The starting design was a 118-residue nanobody that sat against its target, a DUF4248 domain-containing protein from Bacteroidales, using its framework face as well as CDR2 and CDR3. All structures and binding changes described here came from computation, not experiment.

Target sequence: MKTETTATSVNPKEMPETANSTRIQTYSKSQLATLYLPHIQSASARRTLRSWIAQNTELQAALAQTGYSEKAILLTPAQVGLFFKFLGEP

Starting nanobody: EVKLVESGGGLVQPGGSLRLSCAASGFIDRIITMGWYRQTPGKQRDLVADIMDTGGTDYGDSVKGRFTISRDNTKNTVYLQMNSLKPEDTAVYYCAAIARGGKIKAYWGQGTQVTVSS

Computed backbone of the complex, before any changes:
């Protein structure tokens, strides 16, 4: 005789959404662009991302406070968070 | 949702011209960029031209000076005038609209074939 676990609602369950969680972490600019535009050649995705930044003055101002540089290859987690906040999550 | 309807592809001789059209409908107030990408078999889609809601444009290096993107804001329609066409321009051309909602999302047309051949 044994104990059953006290599972409360385990039966035919819908699974939680799993496809929309993107972790804030270090990414290269290329990696971030590909998160947003996964079917597009990498250089094209980076050009498109640059155009989106150029349209968003709030994002530009926020990035400036972090020491963001167009020449930097890697983005800090703080910078990535700003992209997600002002452009939307990928 | 955004729906994209493309037209204007076809066969043309080298040196010729074509004009592609793409009309967007649906939740168009959130579109931030519309444009054209092209794809050959086995490759990813490559930027041809895009136009931002602010009016700024960008072009792929291989088409700059020969192709012109424009937008009719009253119809939310973009056009790609393709002049001086070369065999290397042969590809499927996709209209894309990039929209901002809860997430940034790309919407794609069905693609139209452009073939440049003698």

Residues are numbered sequentially along each chain, not by an antibody scheme. The binder's framework residues Tyr37 and Trp108 lay against target Ile40, while binder Arg45 paired backbones with target His39 and Gln41. CDR2 met target Arg47, Ser51 and Gln55, and in CDR3, Ile98 and Ile104 both rested on target Trp52.

## Design 1: Asp58Glu and Tyr59Asn

Asp58Glu and Tyr59Asn, both in CDR2, left predicted affinity about where it was. Asp58 had formed a salt bridge with target Arg47, whereas the longer glutamate hydrogen-bonded to target Ser51, perhaps an even trade. Position 59 kept its hydrogen bond to target Arg47, which used the binder's backbone. The starting design remained the running best.

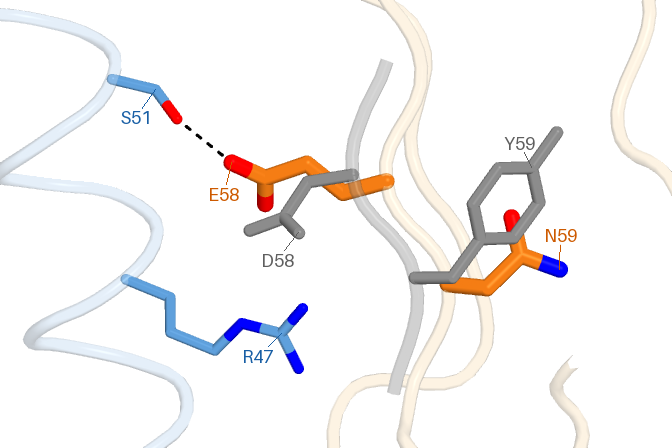
Asp58Glu and Tyr59Asn near target Arg47 and Ser51, with old side chains gray, new ones orange and target residues blue. Each close-up shows one of several predicted models, with close polar atoms joined by dashes; the discussion ignores those that don't recur across predictions.

## Design 2: Thr33Gln and Gly101Ser

With Thr33Gln in CDR1 and Gly101Ser in CDR3, predicted affinity rose. Thr33 had only grazed target Trp52, but glutamine reached far enough to hydrogen-bond with it. Position 101 had no consistent target contact before or after. That made glutamine the likelier contributor, although the edits were never separated. Both were carried forward.

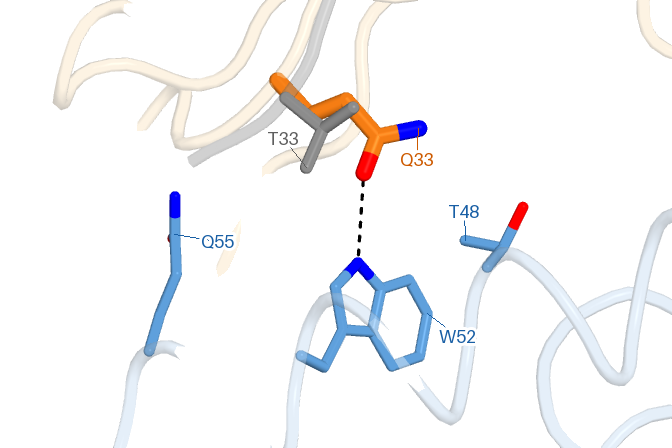
Thr33Gln with target Thr48, Trp52 and Gln55.

## Design 3: Gly56Ser

Gly56Ser, in CDR2, was predicted to stabilize the complex. Glycine had made no lasting contact, while serine hydrogen-bonded to target Gln55. Nearby, binder Met52 shifted its packing from target Ser51 to Trp52. A small hydroxyl side chain is a natural partner for an amide, though the repacking may also have helped. This became the running best.

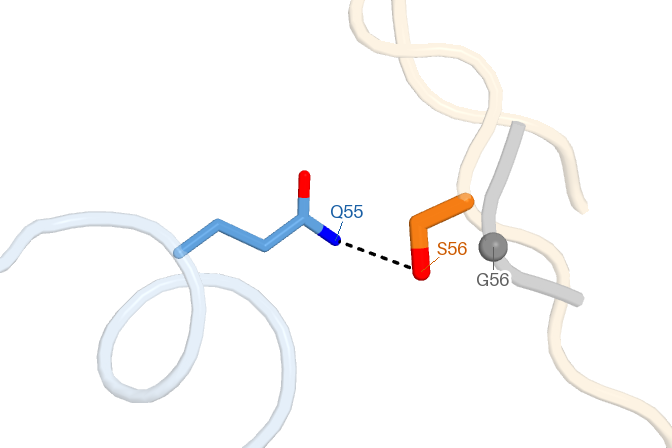
Gly56Ser beside target Gln55.

## Design 4: Ile98Met and Ile104Asn

Predicted affinity fell when CDR3 received Ile98Met and Ile104Asn. Met98 kept the contact with target Trp52 and added target Leu37. Ile104, however, had packed against target Tyr36 and Trp52 and paired backbones with Glu89, and asparagine retained none of this. Binder Thr54 and Ser56 also lost hydrogen bonds to target Gln55. A polar amide on an aromatic patch was the probable problem, but neither edit was tested alone. Both were dropped.

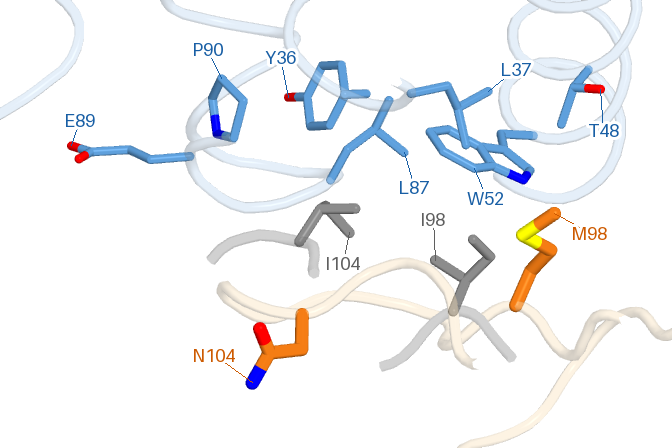
Ile98Met and Ile104Asn among target residues including Tyr36, Leu37, Trp52, Leu87 and Glu89.

## Design 5: Tyr59Ser and Arg100Leu

Together, Tyr59Ser in CDR2 and Arg100Leu in CDR3 raised predicted affinity. Serine preserved the backbone hydrogen bond to target Arg47. Leucine gave up arginine's hydrogen bonds to the backbone of target Phe86 and Leu87 but still packed against Leu87, suggesting that a nonpolar side chain was enough there.

Elsewhere, binder Gln33 and Met52 gained contacts with target Ser51, and binder Arg45 with target Ile40. Met52 left target Trp52, and binder Thr54 and Ser56 let go of target Gln55. With so much shifting, no single contact explained the gain. Both edits joined the running best.

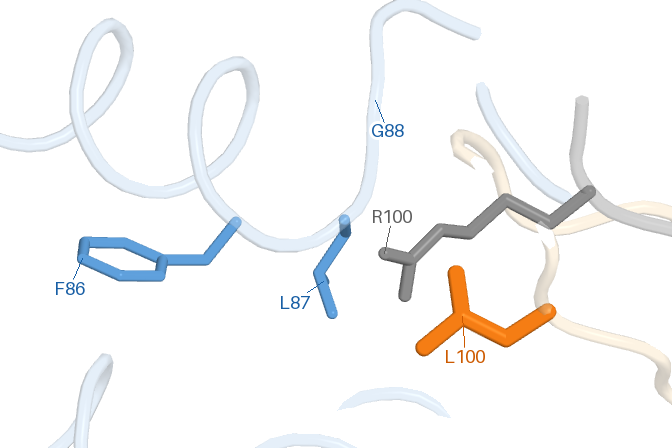
Arg100Leu next to target Phe86, Leu87 and Gly88.

## Design 6: Gly102Trp and Ile104Val

The CDR3 pair Gly102Trp and Ile104Val was predicted to destabilize the complex severely. Gly102 had skimmed target Leu87 and Gly88, while Ile104 covered target Tyr36 and Trp52. The variant could not be placed reliably, so its contacts were unknown. Tryptophan may have crowded the loop, or valine may have covered too little of the aromatic patch. Neither was kept.

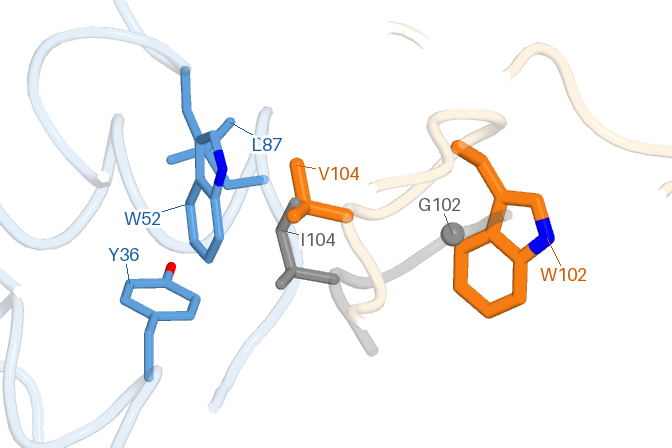
Gly102Trp and Ile104Val with target Tyr36, Trp52 and Leu87.

## Design 7: Gln33Phe

Gln33Phe, in CDR1, sent predicted affinity sharply down. Glutamine had hydrogen-bonded to target Ser51 and Trp52, which a phenyl ring cannot do in the same way. No trustworthy binding arrangement emerged, so lost polarity and added bulk were only plausible explanations. Gln33 stayed.

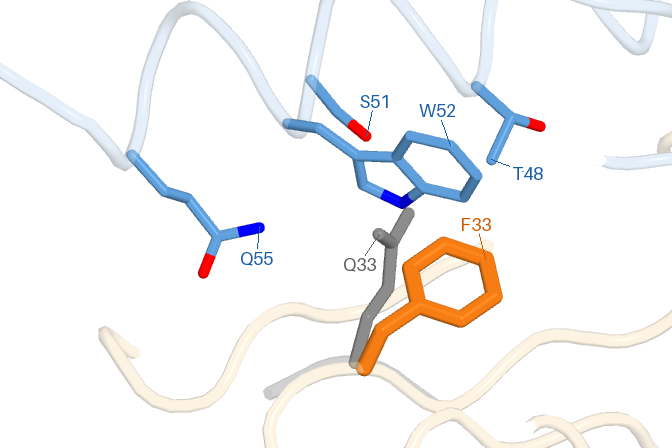
Gln33Phe laid onto the earlier design's pose, with target Thr48, Ser51, Trp52 and Gln55.

## Design 8: Met52Phe and Thr54Ser

Combining Met52Phe and Thr54Ser in CDR2 lowered predicted affinity. Phenylalanine lay against target Ser51 and Gln55 as methionine had, and Ser54 gained a hydrogen bond to Gln55. However, binder Gln33 lost its bond to target Ser51, and binder Lys103 came away from target Gly88. The rigid ring may have disturbed the wider fit, though this pair could not establish that. The running best was unchanged.

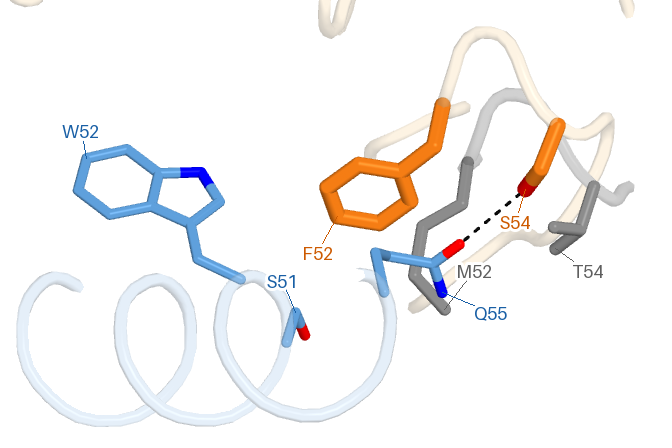
Met52Phe and Thr54Ser facing target Ser51, Trp52 and Gln55.

## Design 9: Gly102Asp

After Gly102Asp in CDR3, predicted affinity fell steeply. Glycine's light touch on target Leu87 and Gly88 gave way to no stable contact, and binder Ile104 lost its packing against target Tyr36. These small changes did not readily explain so large a drop. The loop may have needed glycine's backbone freedom, or tolerated a negative charge poorly. Glycine was retained.

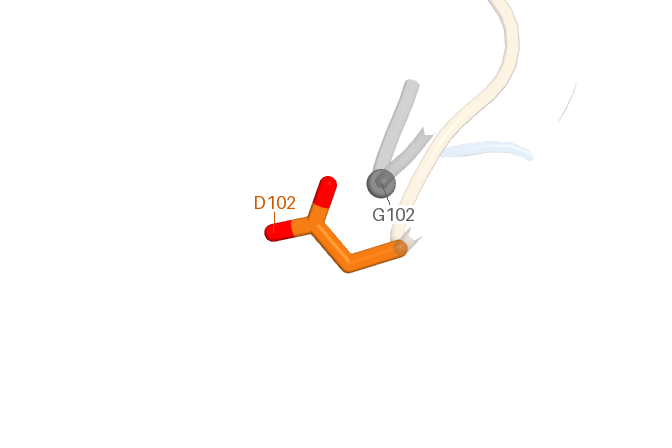
Gly102Asp, with no target residue close enough to be drawn.

## Design 10: Ile32Val

Ile32Val, in CDR1, was predicted to destabilize the complex greatly. Isoleucine had brushed target Trp52 and Gln55, while valine brushed only Gln55, and neighboring binder Gln33 lost its hydrogen bond to target Ser51. Ile32 may have helped position the loop, but the contacts did not account for such a cost from one carbon. The edit was discarded.

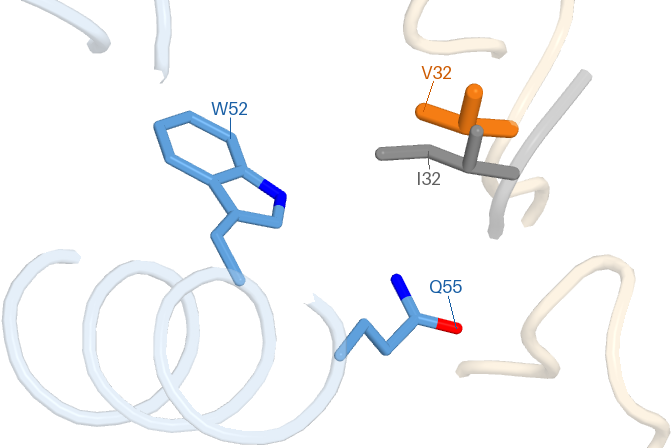
Ile32Val near target Trp52 and Gln55.

## Design 11: Ile98Asn

A large fall in predicted affinity followed Ile98Asn in CDR3. Isoleucine had rested on target Trp52, and the variant had no dependable placement. A small polar amide was presumably a poor substitute for hydrocarbon against the indole ring. The running best stood.

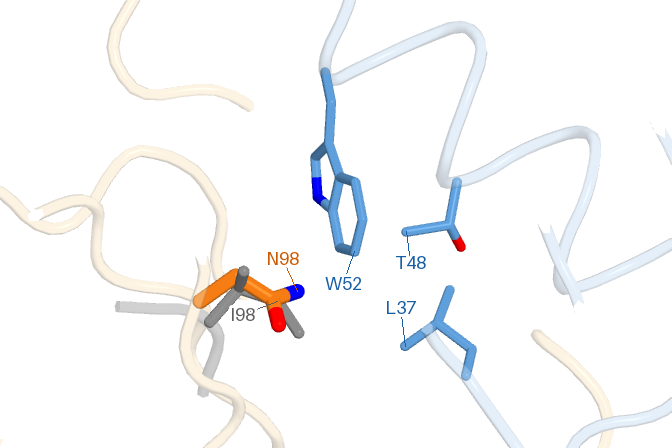
Ile98Asn with target Leu37, Thr48 and Trp52.

## Design 12: Ser59Lys and Ile104Leu

Ser59Lys in CDR2 and Ile104Leu in CDR3 were together predicted to destabilize the complex strongly. Beforehand, Ser59 had bonded through its backbone to target Arg47, and Ile104 had contacted target Tyr36, Trp52 and Leu87. The new arrangement was too uncertain to read. Lysine could have repelled Arg47, or leucine's different branching could have fitted badly. Neither edit went forward.

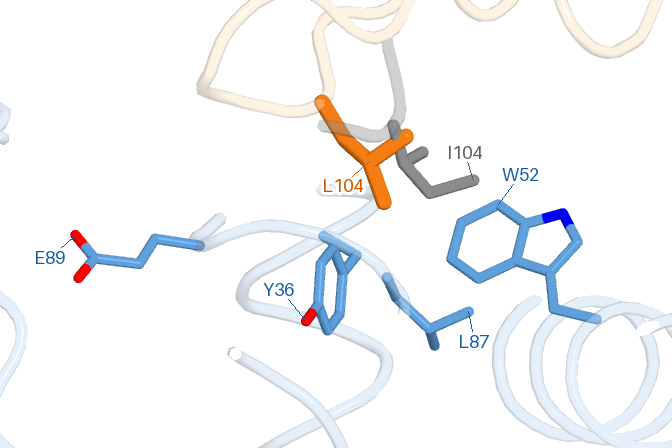
Ile104Leu with target Tyr36, Trp52, Leu87 and Glu89.

## Design 13: Ile98Phe

With Ile98Phe in CDR3, predicted affinity rose substantially. Isoleucine had packed only against target Trp52, whereas phenylalanine also reached target Leu37 and Thr48, apparently filling a largely nonpolar space more completely.

The surroundings adjusted too. Binder Gln33 exchanged its hydrogen bonds to target Ser51 and Trp52 for one to Gln55, binder Asp58 gained a salt bridge with target Arg50, and binder Ile104 left target Tyr36. This design became the running best.

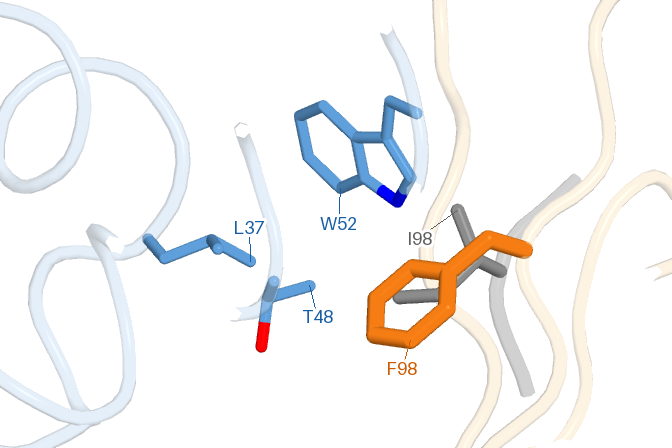
Ile98Phe with target Leu37, Thr48 and Trp52.

## Design 14: Ser59Tyr

Ser59Tyr restored the original CDR2 residue and made little difference to predicted affinity. Both residues formed the same backbone hydrogen bond to target Arg47. This hinted that Arg100Leu had driven the gain in design 5, although the background had since changed. Serine stayed.

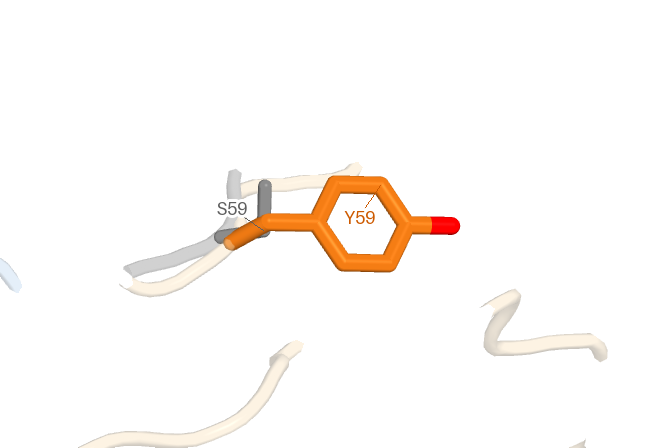
Ser59Tyr, with no target residue near enough to appear.

## Design 15: Met52Phe

On its own, Met52Phe in CDR2 caused predicted affinity to fall sharply. The ring kept methionine's contacts with target Ser51 and Gln55 and added target Trp52, while binder Gln33, Thr54 and Asp58 gained contacts with target Trp52, Gln55 and Arg47, respectively. Yet target Gln55 lost its hydrogen bonds to binder Gln33 and to the backbones of binder Ile32 and Asp53. Flexible methionine probably accommodated the polar network better, consistent with design 8, and it was retained.

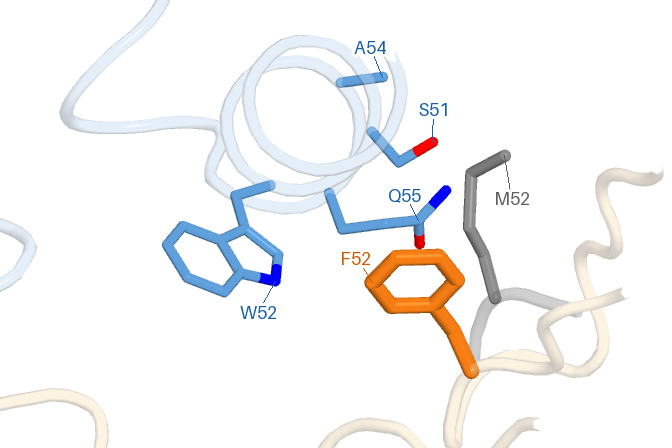
Met52Phe beside target Ser51, Trp52, Ala54 and Gln55.

## Design 16: Ile104Leu

Predicted affinity held roughly steady with Ile104Leu alone. Like isoleucine, leucine at this CDR3 position packed against target Trp52 and Leu87 and paired backbones with Leu87. That pointed toward Ser59Lys as the trouble in design 12, with the caveat that binder Phe98 had been absent then. The running best kept Ile104.

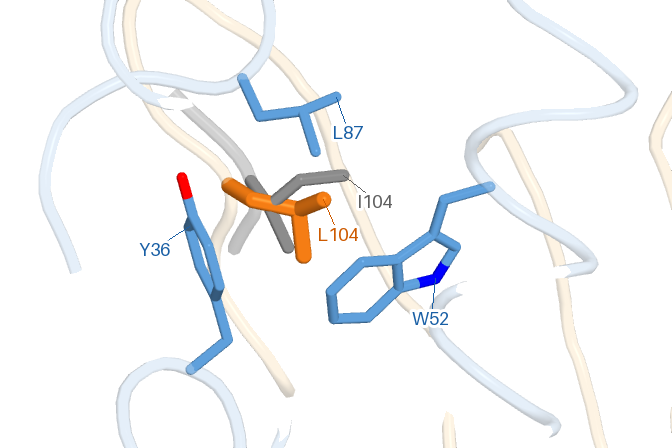
Ile104Leu with target Tyr36, Trp52 and Leu87.

## What this target wants from a binder

Design 13 was the overall best, with predicted affinity far above the start and a confidently modelled interface. It carried Thr33Gln, Gly56Ser, Tyr59Ser, Ile98Phe, Arg100Leu and Gly101Ser.

Final nanobody: EVKLVESGGGLVQPGGSLRLSCAASGFIDRIIQMGWYRQTPGKQRDLVADIMDTGSTDSGDSVKGRFTISRDNTKNTVYLQMNSLKPEDTAVYYCAAFALSGKIKAYWGQGTQVTVSS

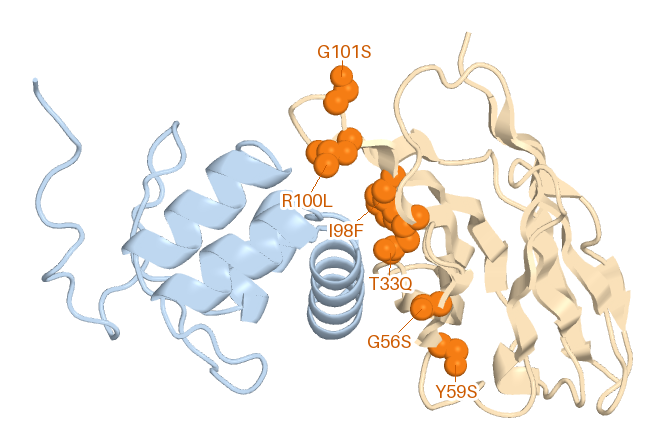
The final complex, with the target pale blue, the binder pale orange and side chains that differ from the start as orange spheres.

The predictions favored hydrophobic CDR3 coverage of target Trp52 and Leu87: phenylalanine at binder position 98, leucine at 100, and isoleucine or leucine at 104. Beside that patch, they favored a polar network around target Ser51 and Gln55, with binder Gln33 hydrogen-bonding and flexible Met52 packing alongside. Binder Ser56 helped when introduced, although its hydrogen bond did not persist.

Acidic binder residues matched the target's arginines, with Asp58 pairing with Arg47 and Arg50, and Asp61 with Arg47. Binder position 59 worked through its backbone and accepted serine or tyrosine. The framework's Tyr37, Gln44, Arg45 and Trp108 held the target loop around Ile40, but were never edited.

The predictions argued against phenylalanine at binder positions 33 or 52, asparagine at 98 and, less certainly, asparagine at 104 or lysine at 59. They also favored leaving binder Ile32 and Gly102 alone, since edits there were costly even though both had touched the target only lightly.